User: The target is a response regulator receiver from Alphaproteobacteria: MPKKVMIVEDNELNMKLFRDLVEVSGYETVLTRSGLNVLELAREHKPNLILMDIQLPEISGLDITKQLKADRSLCSIPVIAVTAFAMKGDEEQMRQGGCEDYMSKPISITHFTSIIKRFLE
The starting design is an 88-residue minibinder: DFFDKANEYIFKANENLSDEKKFEKVLKAFEKFLSKNSVKGKKLRKLIKKARKNVHNYEDLIEVLLEVLIGLLKKKKKKKKKKKKKKK

Predicted structure:
Amino acid sequence: MPKKVMIVEDNELNMKLFRDLVEVSGYETVLTRSGLNVLELAREHKPNLILMDIQLPEISGLDITKQLKADRSLCSIPVIAVTAFAMKGDEEQMRQGGCEDYMSKPISITHFTSIIKRFLE
Amino acid sequence: DFFDKANEYIFKANENLSDEKKFEKVLKAFEKFLSKNSVKGKKLRKLIKKARKNVHNYEDLIEVLLEVLIGLLKKKKKKKKKKKKKKK
């Protein structure tokens, strides 16, 4: 079965871009616009990678990531942060929260493709 | 490069969906960027002109523009495979 990437993103155009890039690369997607059901969906679909928008409307993607990493059944799933802020200190904060890497918005198509391949191949 | 810059223009236009003058200014800048670029730029410009005739709102136009860009990326990957096969 193809590997799965879960995409947590509330912005419709970003979601379309991420989904299209993941699918063009040959992977399946699990999509959610809400951070509130990420743990449930991860348990159900068992994705091989999670792309986590840090700036979600109701809950921080970092807090969701901490929840994922505290769960024995989910903690092995790599989480890549996607953020509008790429300032000094942001990288360390994301790493301390459990993110394996990060991407700043607007994303680079070449960087996005490179990162997902690194974690799935 | 070309794909990264084109993507930036598409998302910048998307930021201005509610302001027709700013939206059209971004599209004009995008078309100018494309006219300076090689074969990929010319091809994308032609597809954009076609898309503008077939859609009636900016939101749908943005989605088509992104779809076209991804289609060109798919063709670039196909060309890279052929070039590797033919090397030496």
How does it sit?

Reply: Binder helix 4 lies along the target helix carrying L13, K16, L17, D20, L21 and V24. Binder helix 1 reaches from target L13 across to S108, I109 and T110. All structures and changes in binding here are computed, not measured. Each step mutates the best design so far, called the template.

User: What does L66W do?

Reply: Binder L66 nestles among target L13, K16 and L17. The mutation is predicted to be very harmful, leaving no reliable binding pose. Tryptophan is probably too bulky for this central spot.

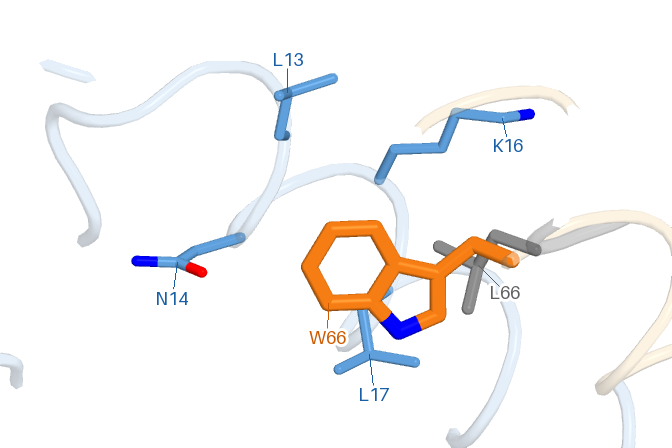
L66W near target L13, N14, K16 and L17, with the old side chain gray, the new orange and the target blue. The close-ups each come from a single predicted structure, whose polar contacts are dashed; the text follows the consensus of the predictions, so the two can differ.

User: And D4N/E59D/L66E?

Reply: Besides L66, this replaces D4, which hydrogen-bonds to target S108, T110 and the I109 backbone, and E59, near the like-charged target E12. The modelled interaction gets much weaker, and placement becomes uncertain. Burying a charge at 66 could be costly, though no mutation is isolated.

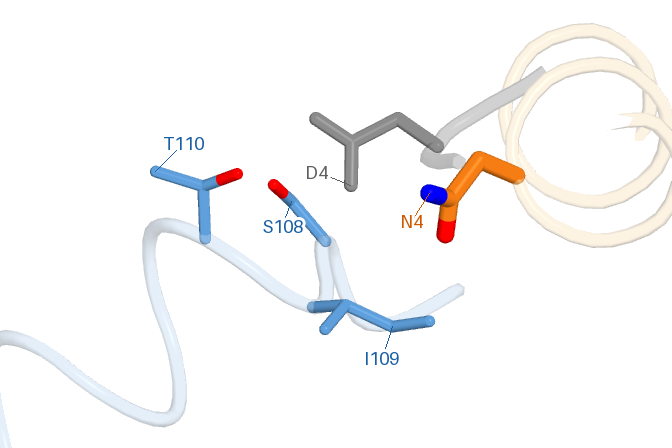
D4N with target S108, I109 and T110.

User: How about E63R?

Reply: Binder E63 rests against target K16. Arginine is expected to reduce affinity sharply. No dependable pose emerges, perhaps because two positive charges would meet.

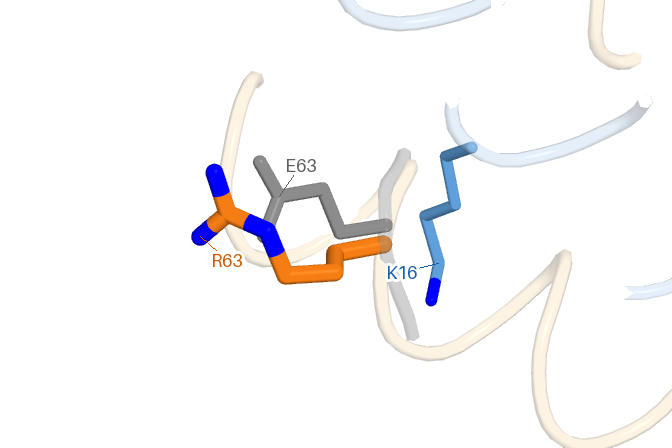
E63R, overlaid on the template's pose, beside target K16.

User: What happens with F3N/I70D/K77L?

Reply: F3 grazes target I109, I70 packs against target D20 and L21, and K77 hydrogen-bonds to the target's V24 backbone. Predicted binding weakens greatly, with no settled pose. An aspartate facing target D20 is one plausible cause.

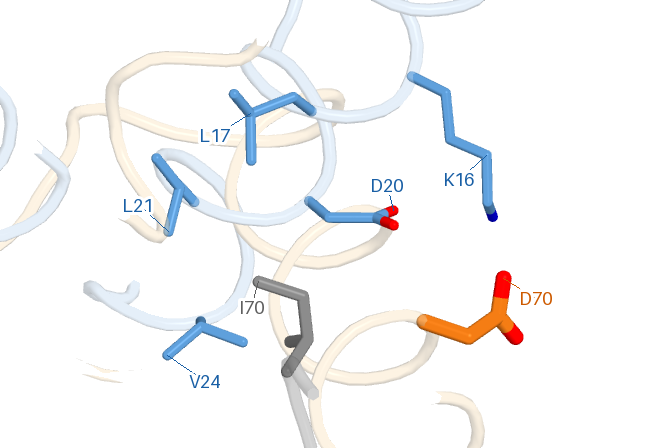
I70D, overlaid on the template's pose, with target K16, L17, D20, L21 and V24.

User: And D4S alone?

Reply: D4 supplies the hydrogen bonds around target S108. Replacing it is predicted to be very harmful, and the binder finds no convincing position. Serine may lack the reach and charge to hold that site.

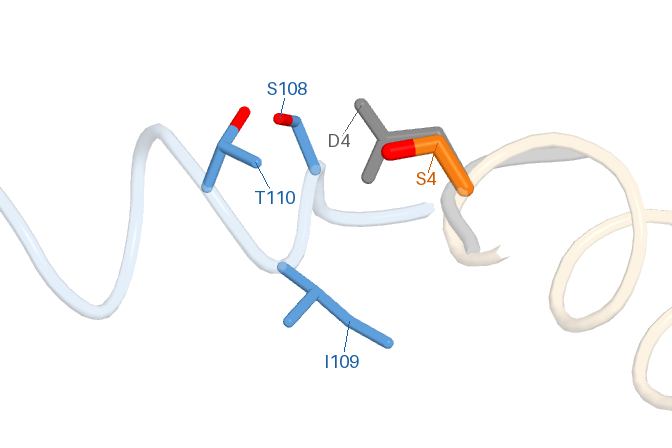
D4S, overlaid on the template's pose, with target S108, I109 and T110.

User: What about F11Y/N14L/E59A?

Reply: Binder F11 covers target L13, N14 and L17, binder N14 touches target L13, and E59 neighbours target E12. Expected affinity falls steeply. Without a trustworthy pose, the cause stays unclear.

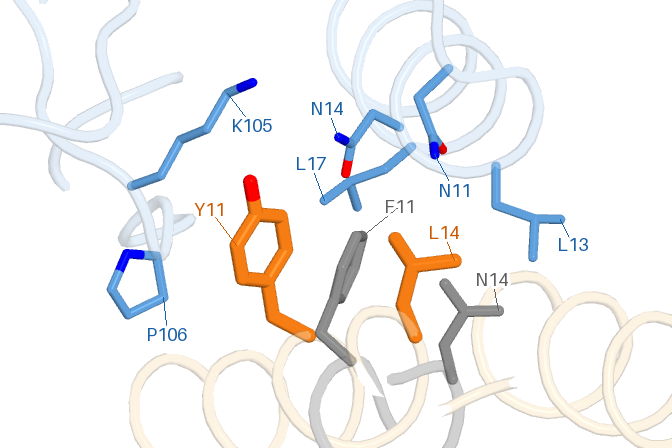
F11Y/N14L with target N11, L13, N14, L17, K105 and P106.

User: How does N14T/I70Y/K77W fare?

Reply: The old residues meet target L13, D20/L21 and V24, respectively. The modelled interaction becomes far weaker and cannot be placed reliably. Two large rings might crowd the target helix, but threonine could also contribute.

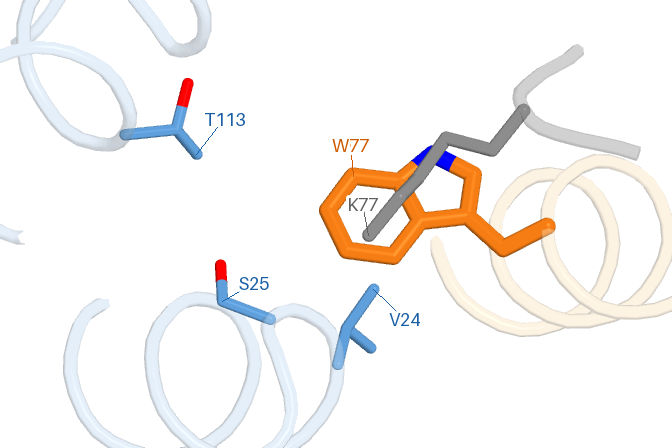
K77W with target V24, S25 and T113.

User: What does E67D change?

Reply: Binder E67 forms a salt bridge with target K16. Shortening it is predicted to be helpful, and this becomes the template. D67 keeps the bridge but lies near the like-charged target D20, and binder K77 loses its backbone hydrogen bond. These contacts do not explain the gain.

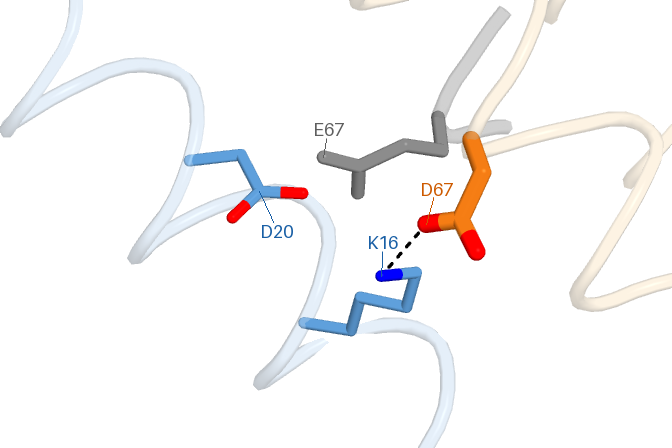
E67D with target K16 and D20.

User: And S18K/L66I/L73F?

Reply: S18 has no lasting target contact, L66 sits against target L13, K16 and L17, and L73 only brushes target L21 and I109. The combination is expected to enhance affinity, so all three carry forward.

F73 packs against target L21, I109 and T113, I66 retains target K16 and L17, and K18 stays clear. Binder F11 shifts from target L13 to K105, binder N14 gains a hydrogen bond to target N11, and D4 lets go of target T110. Fuller hydrophobic packing may help, though the credit cannot be divided.

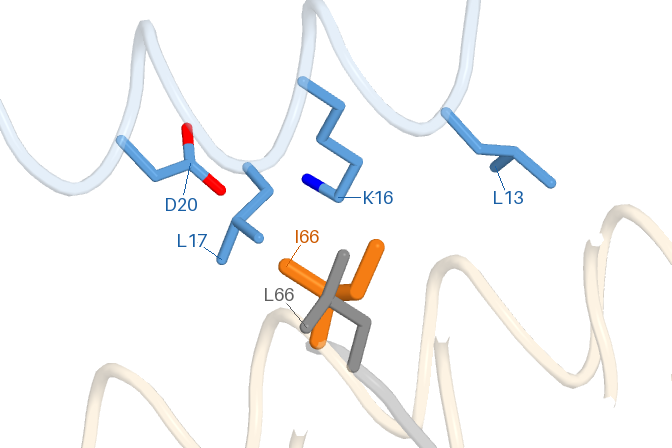
L66I with target L13, K16, L17 and D20.

User: What about F73M?

Reply: Binder F73 spans target L21, I109 and T113. With methionine, the modelled interaction gets weaker. M73 misses target T113, binder F11 slides back toward target L13 and L17, and the hydrogen bond to target N11 disappears. A broad, rigid ring seems to fill this space better than a flexible chain.

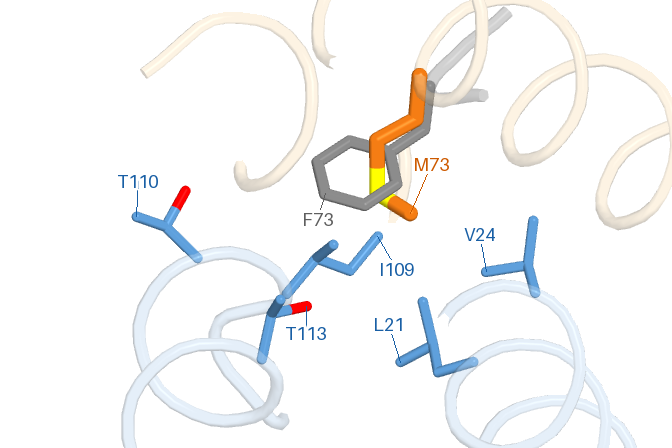
F73M with target L21, V24, I109, T110 and T113.

User: How does N14T/I66A/K77R go?

Reply: Binder N14 bonds to target N11, I66 contacts target K16 and L17, and K77 skims target V24 and S25. Together the mutations are predicted to be very harmful. T14 loses the bond, A66 has no steady contact, and R77 approaches the positive target K117. Any of these could contribute.

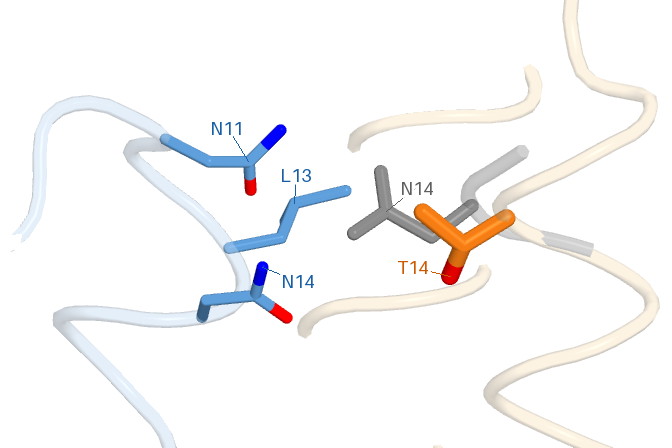
N14T with target N11, L13 and N14.

User: And E63W?

Reply: Binder E63 lies against target L13 and K16. Tryptophan is expected to reduce affinity. It touches target E12 and K16, while the binder's contacts with target N11, L17 and K105 suffer. As with arginine, losing the negative charge beside target K16 may matter, as may the bulk.

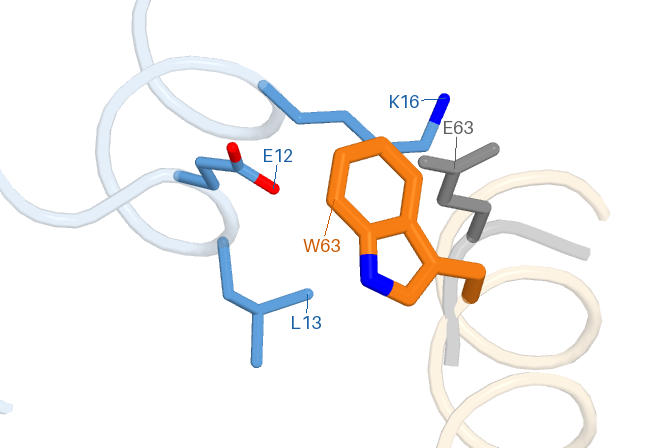
E63W with target E12, L13 and K16.

User: What does E59F do?

Reply: Binder E59 now hardly touches target L13. The modelled interaction gets stronger, making this the template. F59 packs against target E12 and L13, probably adding nonpolar contact while removing an acid from near E12.

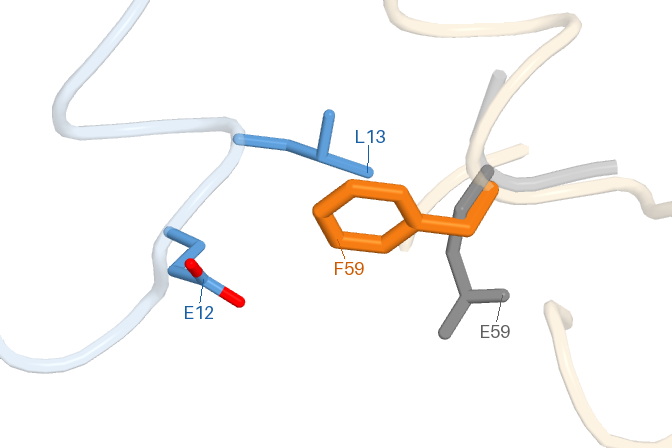
E59F with target E12 and L13.

User: What about D1N?

Reply: Binder D1 makes only glancing contact with target T110. The mutation is predicted to be very harmful. N1 grazes the same residue and D4 regains its bonds there, but helix 1 loses contacts with target N11, K105 and P106. Why so small a change shifts the helix is unclear.

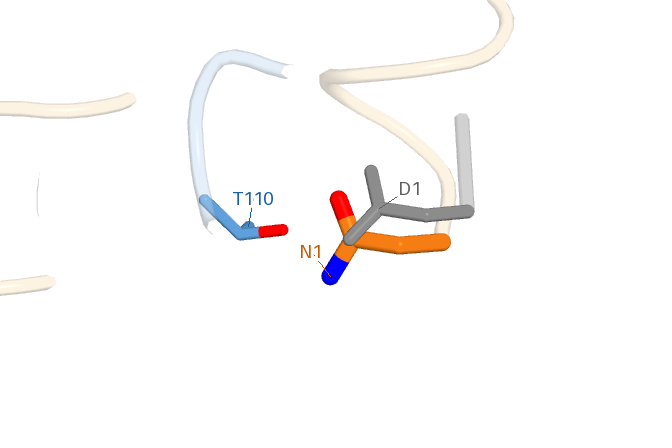
D1N beside target T110.

User: And F11N/L17G/D67L?

Reply: Binder F11 rests on target K105 and P106, binder L17 brushes target L13, and D67 pairs with target K16. A large drop in affinity is expected, with no credible pose. Removing both an aromatic contact and a salt bridge could account for it.

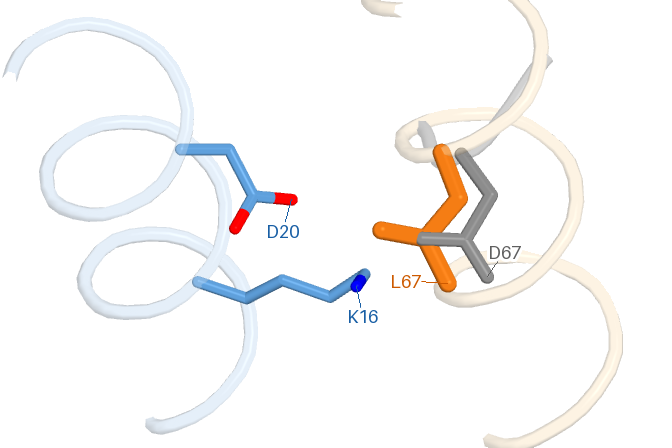
D67L, overlaid on the template's pose, with target K16 and D20.

User: How does F11I/N14S/F59A fare?

Reply: F11 covers target K105 and P106, binder N14 now bonds to target N11 and N14, and F59 covers target E12 and L13. The modelled interaction weakens greatly. I11 keeps only target P106, S14 loses both bonds, and A59 has no stable contact. The smaller side chains apparently cannot reach as far.

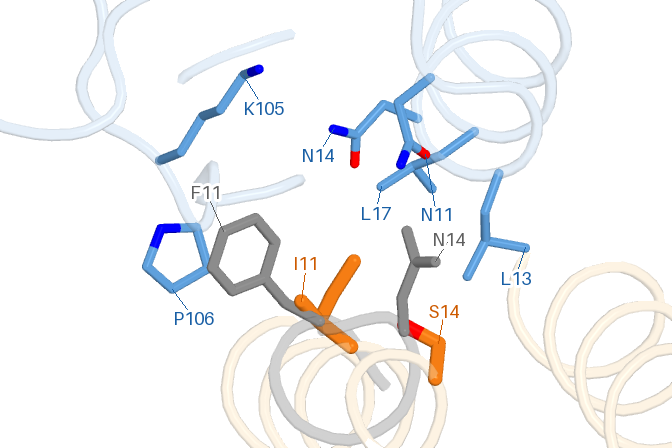
F11I/N14S with target N11, L13, N14, L17, K105 and P106.

User: What about N14H/D67Y/K77T?

Reply: Binder N14 bonds to the two target asparagines, D67 bridges to target K16, and K77 lightly touches target V24 and S25. This is predicted to be very harmful. H14 keeps only its packing on target L13, Y67 grazes target K16, and T77 loses contact. Binder F11 also leaves target K105 and P106. The lost polar pairings are a likely, but unisolated, cause.

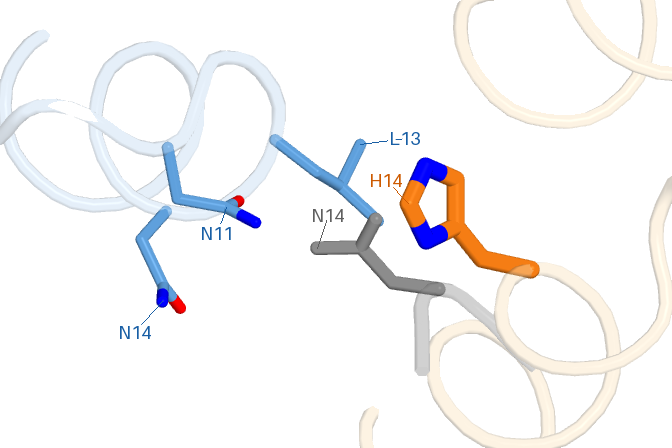
N14H with target N11, L13 and N14.

User: Which design is best overall?

Reply: The template carrying S18K/E59F/L66I/E67D/L73F has a confidently modelled interface and is predicted to bind far better than the start: DFFDKANEYIFKANENLKDEKKFEKVLKAFEKFLSKNSVKGKKLRKLIKKARKNVHNYFDLIEVLIDVLIGLFKKKKKKKKKKKKKKK

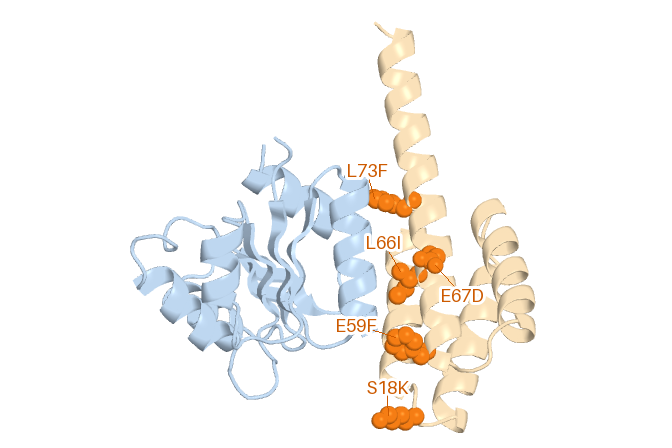
The final complex, with the target pale blue, the binder pale orange and side chains differing from the start as orange spheres.

User: What does this target want from a binder?

Reply: The predictions favor a hydrophobic stripe on binder helix 4: phenylalanine at 59 over target E12 and L13, a medium aliphatic residue at 66 against target L13, K16 and L17, and phenylalanine at 73 between target L21, V24, I109 and T113. Binder I62, L69 and I70 fill the gaps. Beside target K16, they favor acids, with glutamate at 63 and aspartate at 67.

On helix 1, they favor keeping D4 for hydrogen bonds around target S108, N7 for the target's I107 backbone, F11 against target K105 and P106, and N14 for the target asparagines. Binder D1 also matters despite its faint contact. Support for positions 11, 14 and 70 is less direct, since they change only in combinations.

They disfavor tryptophan at 63 or 66, arginine at 63, methionine at 73, serine at 4 and asparagine at 1. Less certainly, they argue against acids at 66 or 70 and against shrinking the side chains that pack on the target.